The target is the N-terminal SAM-like domain of an actinomycete phage integrase: MKREAVIKKIKKEAIRQGLEFRREESTRHTRIYVGAFWSNLGRHSEIDDVTVKKFFNQFQDVLGKGWWR

The starting binder is an antibody Fv, numbered sequentially along each chain: VH: QVQLVESGGGVVRPGRSLRLSCAASGFTFSKYGMNWVRQAPGKGLEWVAYITGPVNLKYYRDSVKGRFTISRDDSKNTLYLQMNSLRTEDTAVYYCARASFVIESEDFTYLVMDVWGLGTTVTVSS VL: DIVMTQSPLSLSVTPGEPASISCRSSQSLVDSNGYNYLDWYLQKPGHSPQLLIYLASNRFSGVPDRFSGSGSGTEYTLKISRVEAEDVGVYYCMQRLQFPPTFGQGTKLEIK

Modelled complex:
Amino acid sequence: MKREAVIKKIKKEAIRQGLEFRREESTRHTRIYVGAFWSNLGRHSEIDDVTVKKFFNQFQDVLGKGWWR
Amino acid sequence: QVQLVESGGGVVRPGRSLRLSCAASGFTFSKYGMNWVRQAPGKGLEWVAYITGPVNLKYYRDSVKGRFTISRDDSKNTLYLQMNSLRTEDTAVYYCARASFVIESEDFTYLVMDVWGLGTTVTVSS
Amino acid sequence: DIVMTQSPLSLSVTPGEPASISCRSSQSLVDSNGYNYLDWYLQKPGHSPQLLIYLASNRFSGVPDRFSGSGSGTEYTLKISRVEAEDVGVYYCMQRLQFPPTFGQGTKLEIK
């Protein structure tokens, strides 16, 4: 999955839930915030499906269990 | 017109319960997160709780966790606050407030409380 | 919790004169991208609160341009260039950088 598609999916769901979204760029990663929760996403342009699911699961406490489905 | 109207306030003894309602009209209620904010007599504003849209995730100030439950019924366009184990320090006017995005950019979004109800009064006294 | 401290707590102003209200936070309200997570609300007598300013300096829709906000870090100011009778009420700053959101204690504006 494209890296920017991963970020857009998180942002779209945060907006749908009524939670604030922001991103912070660095050389090594993008930090993704949804409300008070955050996690870092690496800068590789393509991300394998297993890694994408793991990353989406990190947001389940703020976006809901299985939110990306 | 966009409108929020609270109800369910009253006078109760400590340890009792009340349920507040907030009736929404003039907008698609299910698309918005909702807040409860309170104001003690002669005091300032204090944020109480927030509920998200479809998933209904719930956030509380620490002093009400375990005693208050925020909920919503989108089919009735109504927000609720169940207040259990009430204390004298819970005495306040309770407002509901709609959370609305004033910024939706690629990198940043920002929520404000753009529409407020008229308030309902809760008095907890012995 | 971030403590918000307003000054003055009460202000009496002659119509047509400027007013200035300060808000100080116990911690910086600036995120790593430079945004100041501070909003200003007005509660007119007998009414619920209404939004005036968001992110320290942005006027909300319908707010007259005589209202302006400024500041960064831990110190913020709301200014009214020419006070009108309709501006009476209690002004609150509120931070939203850190959960839970917290308000200042309020500043009451009156007309002399």

The site runs from target Lys11, Ile15 and Gln17 on a helix, through the Gly18–Glu20 loop, to the Phe21–Glu24 strand, with Val62–Gly64 alongside. Heavy-chain CDR-H2 sits over target Gln17, while CDR-H3 and light-chain CDR-L1 meet the strand.

All structures and binding outcomes here are computed predictions, not measurements. Each round alters the template, the best design so far.

Q: Would you expect serine in place of heavy-chain Val55, valine for heavy-chain Tyr59, tryptophan for heavy-chain Phe108 and threonine for light-chain Tyr37 to loosen the binder's hold?

A: Yes, the predicted hold loosens. Ser55 loses valine's packing against target Gln17 and Gly64 and its backbone hydrogen bond to Gln17. New contacts, including Trp108 against target Arg22, apparently fail to compensate.

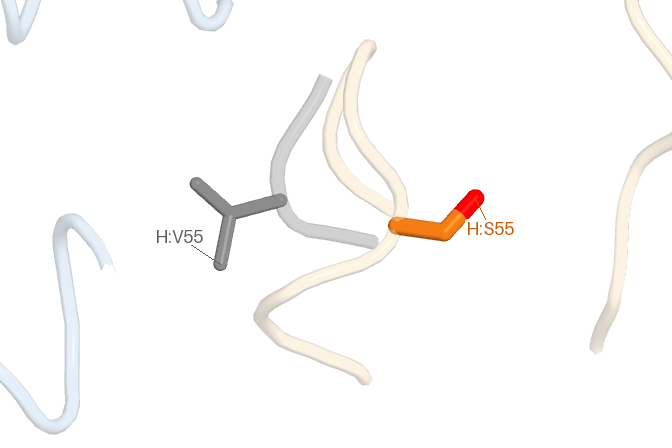
Serine (orange) replaces heavy-chain Val55 (gray, overlaid on the new pose), with no target residue (blue in other close-ups) near enough to draw. Dashes in these pictures mark polar contacts in a single prediction; the description keeps to bonds found in a majority of the models.

Q: Does valine in place of heavy-chain Pro54, with aspartate for heavy-chain Glu106, cost any binding?

A: Yes, predicted binding drops. Glu106 lies near the like-charged target Glu4, whereas Asp106 forms a salt bridge with target Lys11. However, Val54 loses proline's contact with target Arg16, which may offset the improved charge pairing.

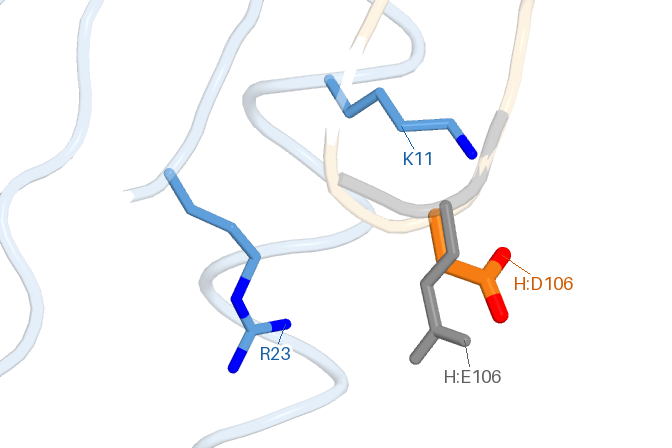
Aspartate replaces heavy-chain Glu106 near target Lys11 and Arg23.

Q: With valine in place of heavy-chain Gly53 and leucine for heavy-chain Val55, would binding be weaker than the template's, or stronger?

A: Much weaker, by prediction. Val53 keeps the backbone hydrogen bond to target Gln17 and adds packing. Leu55 loses its own bond to Gln17 and shifts from target Gly64 to Leu63, so the bulkier CDR-H2 may sit less well.

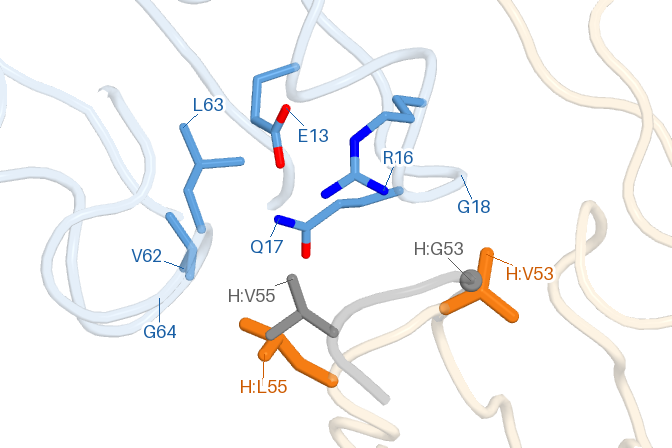
Valine and leucine replace heavy-chain Gly53 and Val55 near target Gln17 and Leu63.

Q: Should valine, isoleucine and proline in place of heavy-chain Gly53, Glu104 and Glu106, plus phenylalanine for light-chain Asn33, loosen the hold?

A: Yes, the modelled hold loosens greatly, and the binder cannot be placed reliably. Phenylalanine's side chain cannot reproduce asparagine's hydrogen bond to the target Arg23 backbone, and proline may distort CDR-H3, but neither cause is isolated.

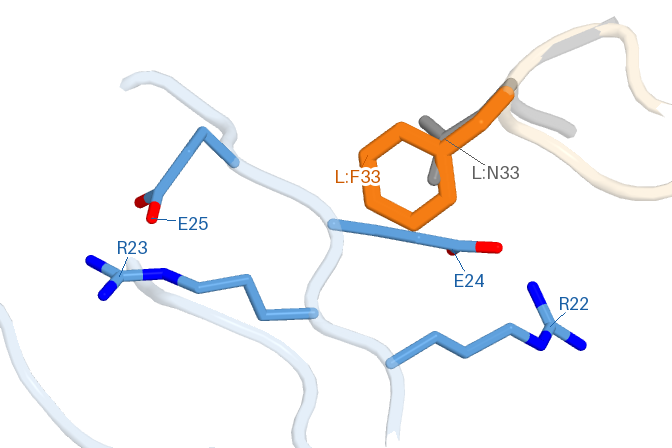
Phenylalanine replaces light-chain Asn33, overlaid on the template's pose near target Arg23 and Glu24.

Q: Is there a binding cost to phenylalanine, glutamine and leucine in place of heavy-chain Leu57, Thr109 and Tyr110, plus leucine for light-chain Asn33?

A: Yes, a large predicted cost, with no dependable pose. In the template, Thr109 and Asn33 hydrogen-bond to the target backbone at Phe21 and Arg23. Replacing both short polar side chains may release that strand.

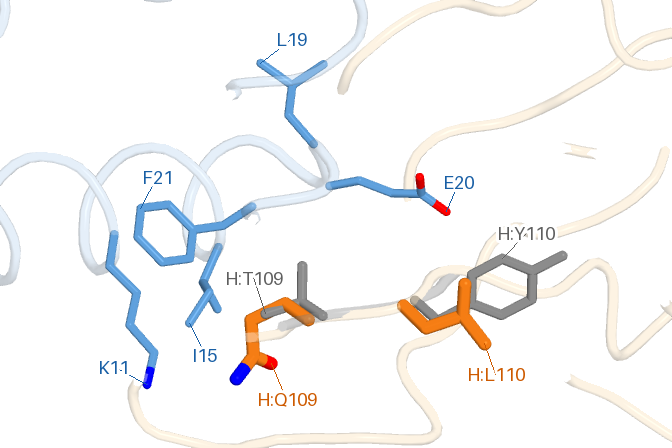
Glutamine and leucine replace heavy-chain Thr109 and Tyr110 near target Ile15, Glu20 and Phe21.

Q: Would valine in place of heavy-chain Ile103, with threonine for heavy-chain Asp107, make binding weaker or stronger?

A: Stronger, by prediction, and this becomes the template. Thr107 gives up the salt bridge to target Arg23 but keeps the packing and backbone hydrogen bond. Threonine's preference for extended backbones may suit pairing with a strand. Position 103 has no stable target contact before or after, though it could contribute indirectly.

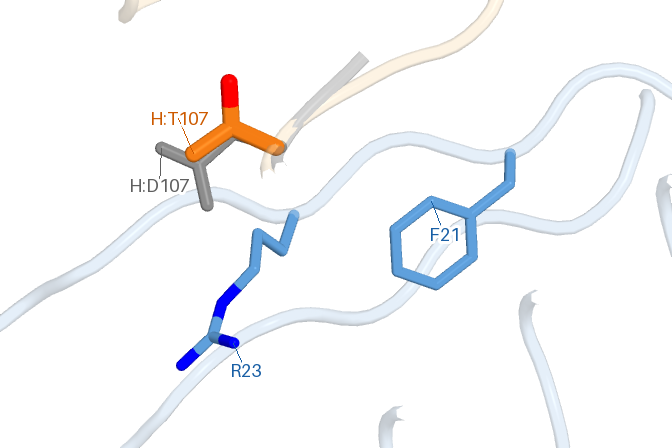
Threonine replaces heavy-chain Asp107 near target Phe21 and Arg23.

Q: Would you expect a looser hold from tyrosine, histidine and aspartate in place of heavy-chain Pro54, Val55 and Phe101, plus glutamine for light-chain Tyr37?

A: Yes, far looser in the prediction, which leaves the pose uncertain. Phe101 covers target Ile15, Gly18 and Leu19, a nonpolar patch that probably suits a charged aspartate poorly. The other substitutions may share the blame.

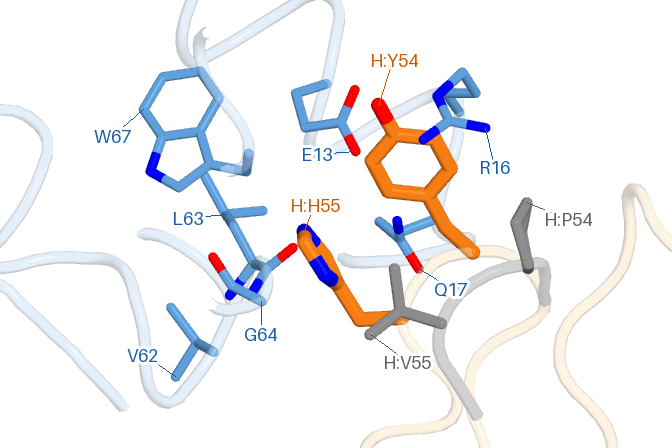
Tyrosine and histidine replace heavy-chain Pro54 and Val55, overlaid on the template's pose near target Arg16, Gln17 and Leu63.

Q: Does valine in place of heavy-chain Pro54, with aspartate for heavy-chain Thr107, cost us anything?

A: Yes, much predicted binding is lost, although the salt bridge to target Arg23 returns. Val54 still touches target Arg16 and Gln17, but heavy-chain Val55 loses its backbone bond to Gln17 and heavy-chain Leu57 leaves target Leu63. A shifted CDR-H2 may contribute, as may losing threonine.

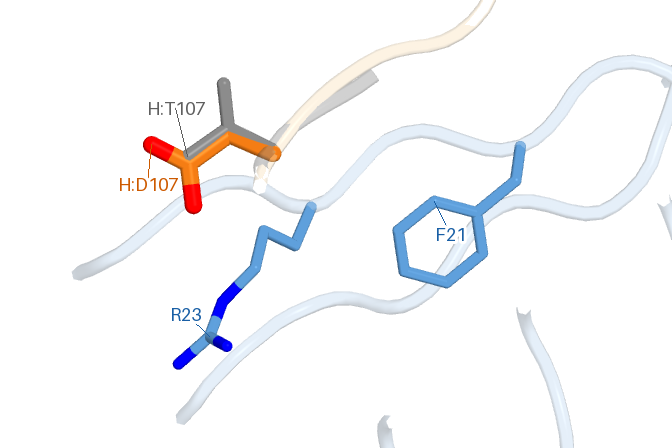
Aspartate replaces heavy-chain Thr107 near target Phe21 and Arg23.

Q: Would a variant with threonine in place of heavy-chain Pro54 and phenylalanine for heavy-chain Ala99 bind more weakly or more strongly?

A: Far more weakly, as modelled. Thr54 drops the contact with target Arg16, and heavy-chain Val55 comes away from target Gln17. Neither residue at 99 steadily touches the target, so any effect of the added ring is presumably indirect.

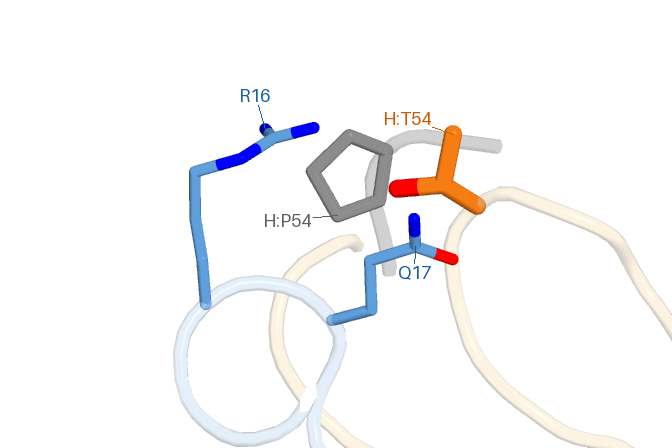
Threonine replaces heavy-chain Pro54 near target Arg16 and Gln17.

Q: Should leucine in place of heavy-chain Tyr50, with lysine for heavy-chain Leu111, loosen the hold?

A: Yes, the predicted hold loosens sharply. Leu50 lacks the hydroxyl that bonds to the target Gly18 backbone. Lys111 bonds there instead, but gives up leucine's packing against target Leu19, apparently a poor exchange. CDR-H2 also sheds other contacts.

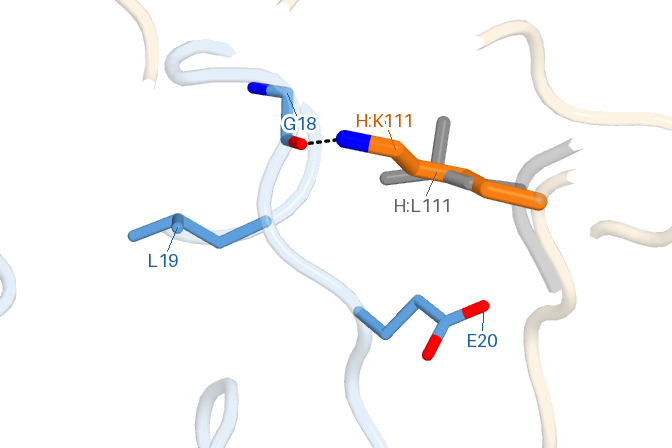
Lysine replaces heavy-chain Leu111 near target Gly18, Leu19 and Glu20.

Q: Does tryptophan in place of heavy-chain Phe108, with histidine for light-chain Asn33, cost any binding?

A: Yes, computed binding falls steeply. Trp108 still rests against target Arg22, and His33 keeps the bond to target Arg23 while adding contact with Glu24. Heavy-chain Glu104 leaves target Ile15, but the contacts hardly explain so large a drop.

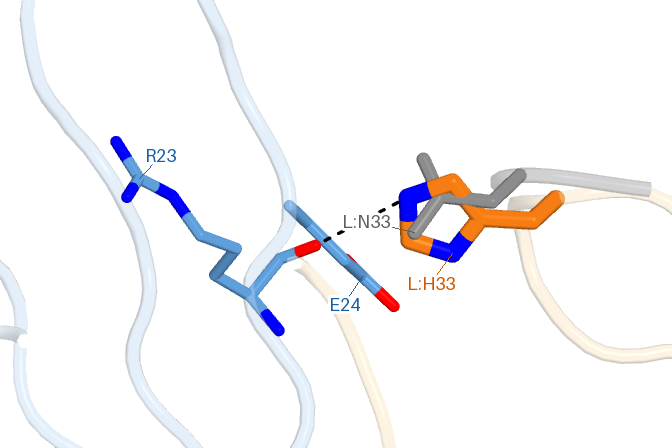
Histidine replaces light-chain Asn33 near target Arg23 and Glu24.

Q: With tryptophan in place of heavy-chain Phe108 and leucine for heavy-chain Thr109, is binding weaker or stronger?

A: Much weaker, by prediction. Leu109 touches more of the target, including Lys11 and Ala14, and keeps the backbone pairing with target Phe21. However, threonine's side-chain hydrogen bond to that backbone disappears, and may be worth more than the added packing. Trp108, still against target Arg22, could also be responsible.

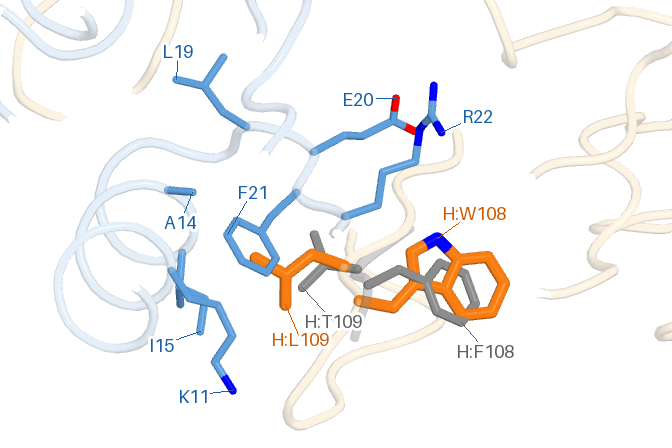
Tryptophan and leucine replace heavy-chain Phe108 and Thr109 near target Ile15, Phe21 and Arg22.

Q: Would you expect histidine in place of heavy-chain Thr52, with isoleucine for heavy-chain Leu111, to loosen the hold?

A: Yes, the modelled hold is far looser. Ile111 preserves leucine's contacts, and His52 adds hydrogen bonds to target Gln17 and Val62. Yet heavy-chain Pro54, Val55 and Leu57 all lose contacts, suggesting that the larger histidine displaces its loop.

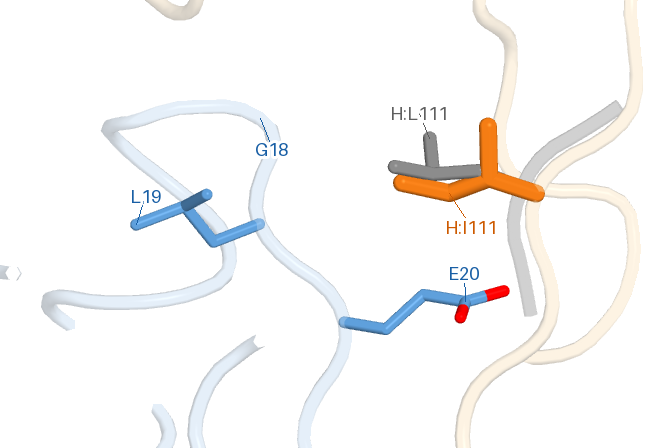
Isoleucine replaces heavy-chain Leu111 near target Leu19 and Glu20.

Q: Is there a cost to tyrosine in place of heavy-chain Thr109, with threonine for light-chain Asn33?

A: Yes, predicted binding falls greatly, and no trustworthy pose emerges. Tyrosine may be too large for threonine's niche by target Ile15 and Phe21, and Thr33 may be too short to reach target Arg23.

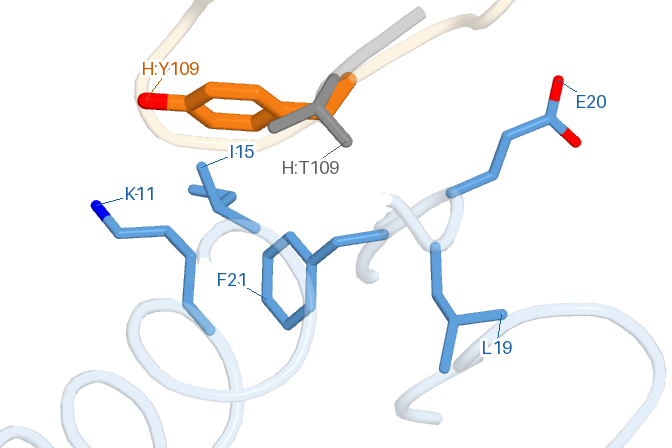
Tyrosine replaces heavy-chain Thr109 near target Ile15 and Phe21.

Q: Would valine in place of heavy-chain Gly53, with glutamine for heavy-chain Pro54, make binding weaker or stronger?

A: Stronger, as computed, and both enter the template. Val53 keeps glycine's backbone bond to target Gln17 and adds side-chain packing, while Gln54 retains only proline's contact with target Arg16. Val53 also appears in earlier losing rounds, so any benefit seems to depend on its surroundings.

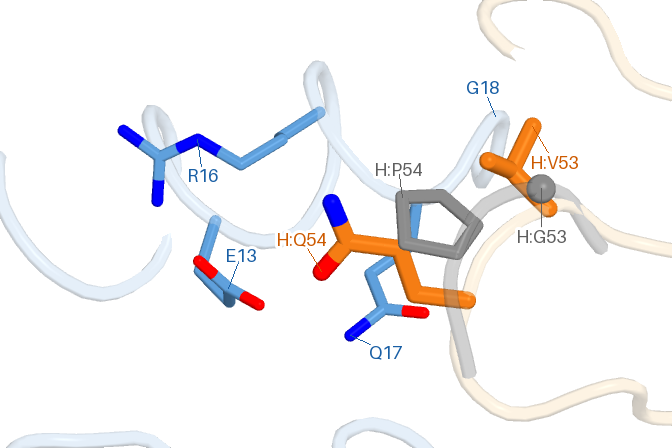
Valine and glutamine replace heavy-chain Gly53 and Pro54 near target Arg16 and Gln17.

Q: Should valine, leucine and aspartate in place of heavy-chain Gln54, Val55 and Glu106, plus glycine for light-chain Phe99, loosen the hold?

A: No, the predicted hold tightens, and all four enter the template. Position 54 moves from target Arg16 to Gln17, while Leu55 leaves Gln17 to cover target Leu63 and Gly64. Asp106 turns a glancing contact with target Lys11 into a salt bridge. Light-chain position 99 makes no lasting target contact either way. These heavy-chain residues all lose in earlier combinations, so context appears decisive.

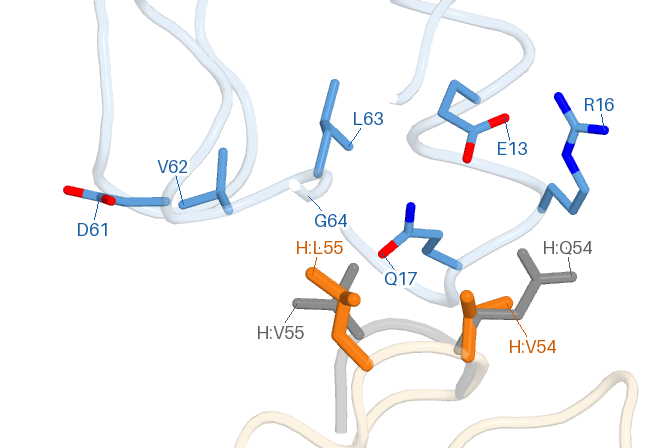
Valine and leucine replace heavy-chain Gln54 and Val55 near target Gln17, Leu63 and Gly64.

Q: Does tryptophan in place of heavy-chain Val54, with valine for heavy-chain Thr109, cost any binding?

A: Yes, the predicted loss is large. Val109 matches threonine's shape but lacks the hydroxyl that bonds to the target Phe21 backbone. Trp54 trades target Gln17 for Arg16, and heavy-chain Phe101 and Phe108 lose some packing. Either substitution could be responsible.

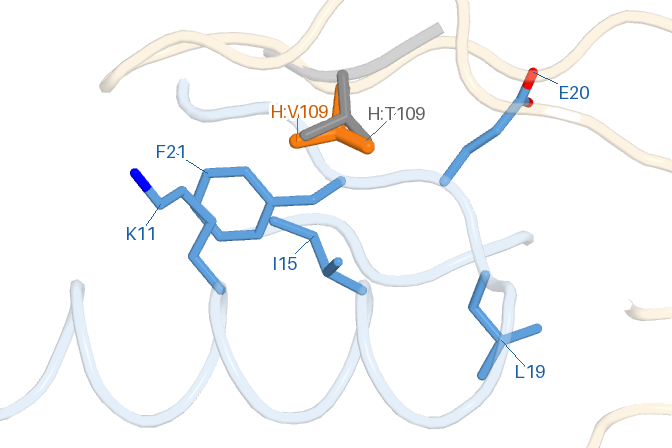
Valine replaces heavy-chain Thr109 near target Lys11, Ile15 and Phe21.

The best design, predicted to bind far better than the start, carries heavy-chain Val53, Val54, Leu55, Val103, Asp106 and Thr107 with light-chain Gly99: VH: QVQLVESGGGVVRPGRSLRLSCAASGFTFSKYGMNWVRQAPGKGLEWVAYITVVLNLKYYRDSVKGRFTISRDDSKNTLYLQMNSLRTEDTAVYYCARASFVVESDTFTYLVMDVWGLGTTVTVSS VL: DIVMTQSPLSLSVTPGEPASISCRSSQSLVDSNGYNYLDWYLQKPGHSPQLLIYLASNRFSGVPDRFSGSGSGTEYTLKISRVEAEDVGVYYCMQRLQGPPTFGQGTKLEIK

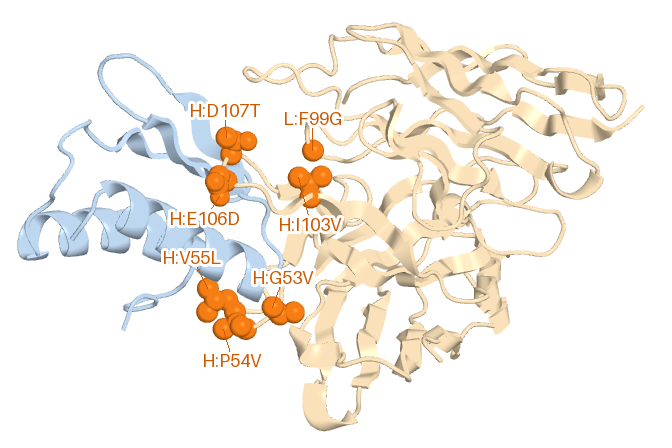
The final complex shows the target in pale blue, the binder in pale orange and the substituted side chains as orange spheres.

The predictions favor a binder that hydrogen-bonds to this target's backbone: heavy-chain Thr107 and light-chain Asn33 to target Arg23, heavy-chain Thr109 to target Phe21, and heavy-chain Tyr50 to target Gly18. Around these bonds they favor hydrophobic packing, with heavy-chain Phe101 over target Ile15 and Leu19, heavy-chain Phe108 and Leu111 along target Arg22 and Glu20, and aliphatic side chains at heavy-chain 53–55 against target Gln17 and Leu63. Heavy-chain Asp106 and light-chain Arg96 supply opposite charges for target Lys11 and Glu20.

They disfavor every tested variant that replaces heavy-chain Thr109 or light-chain Asn33, or puts tryptophan at heavy-chain 108 or an aromatic ring at heavy-chain 54, although no substitution is tested alone. Avoid trading hydrogen bonds to the target strand for bulk, and judge CDR-H2 substitutions and new salt bridges in combination, since neither guarantees better predicted binding.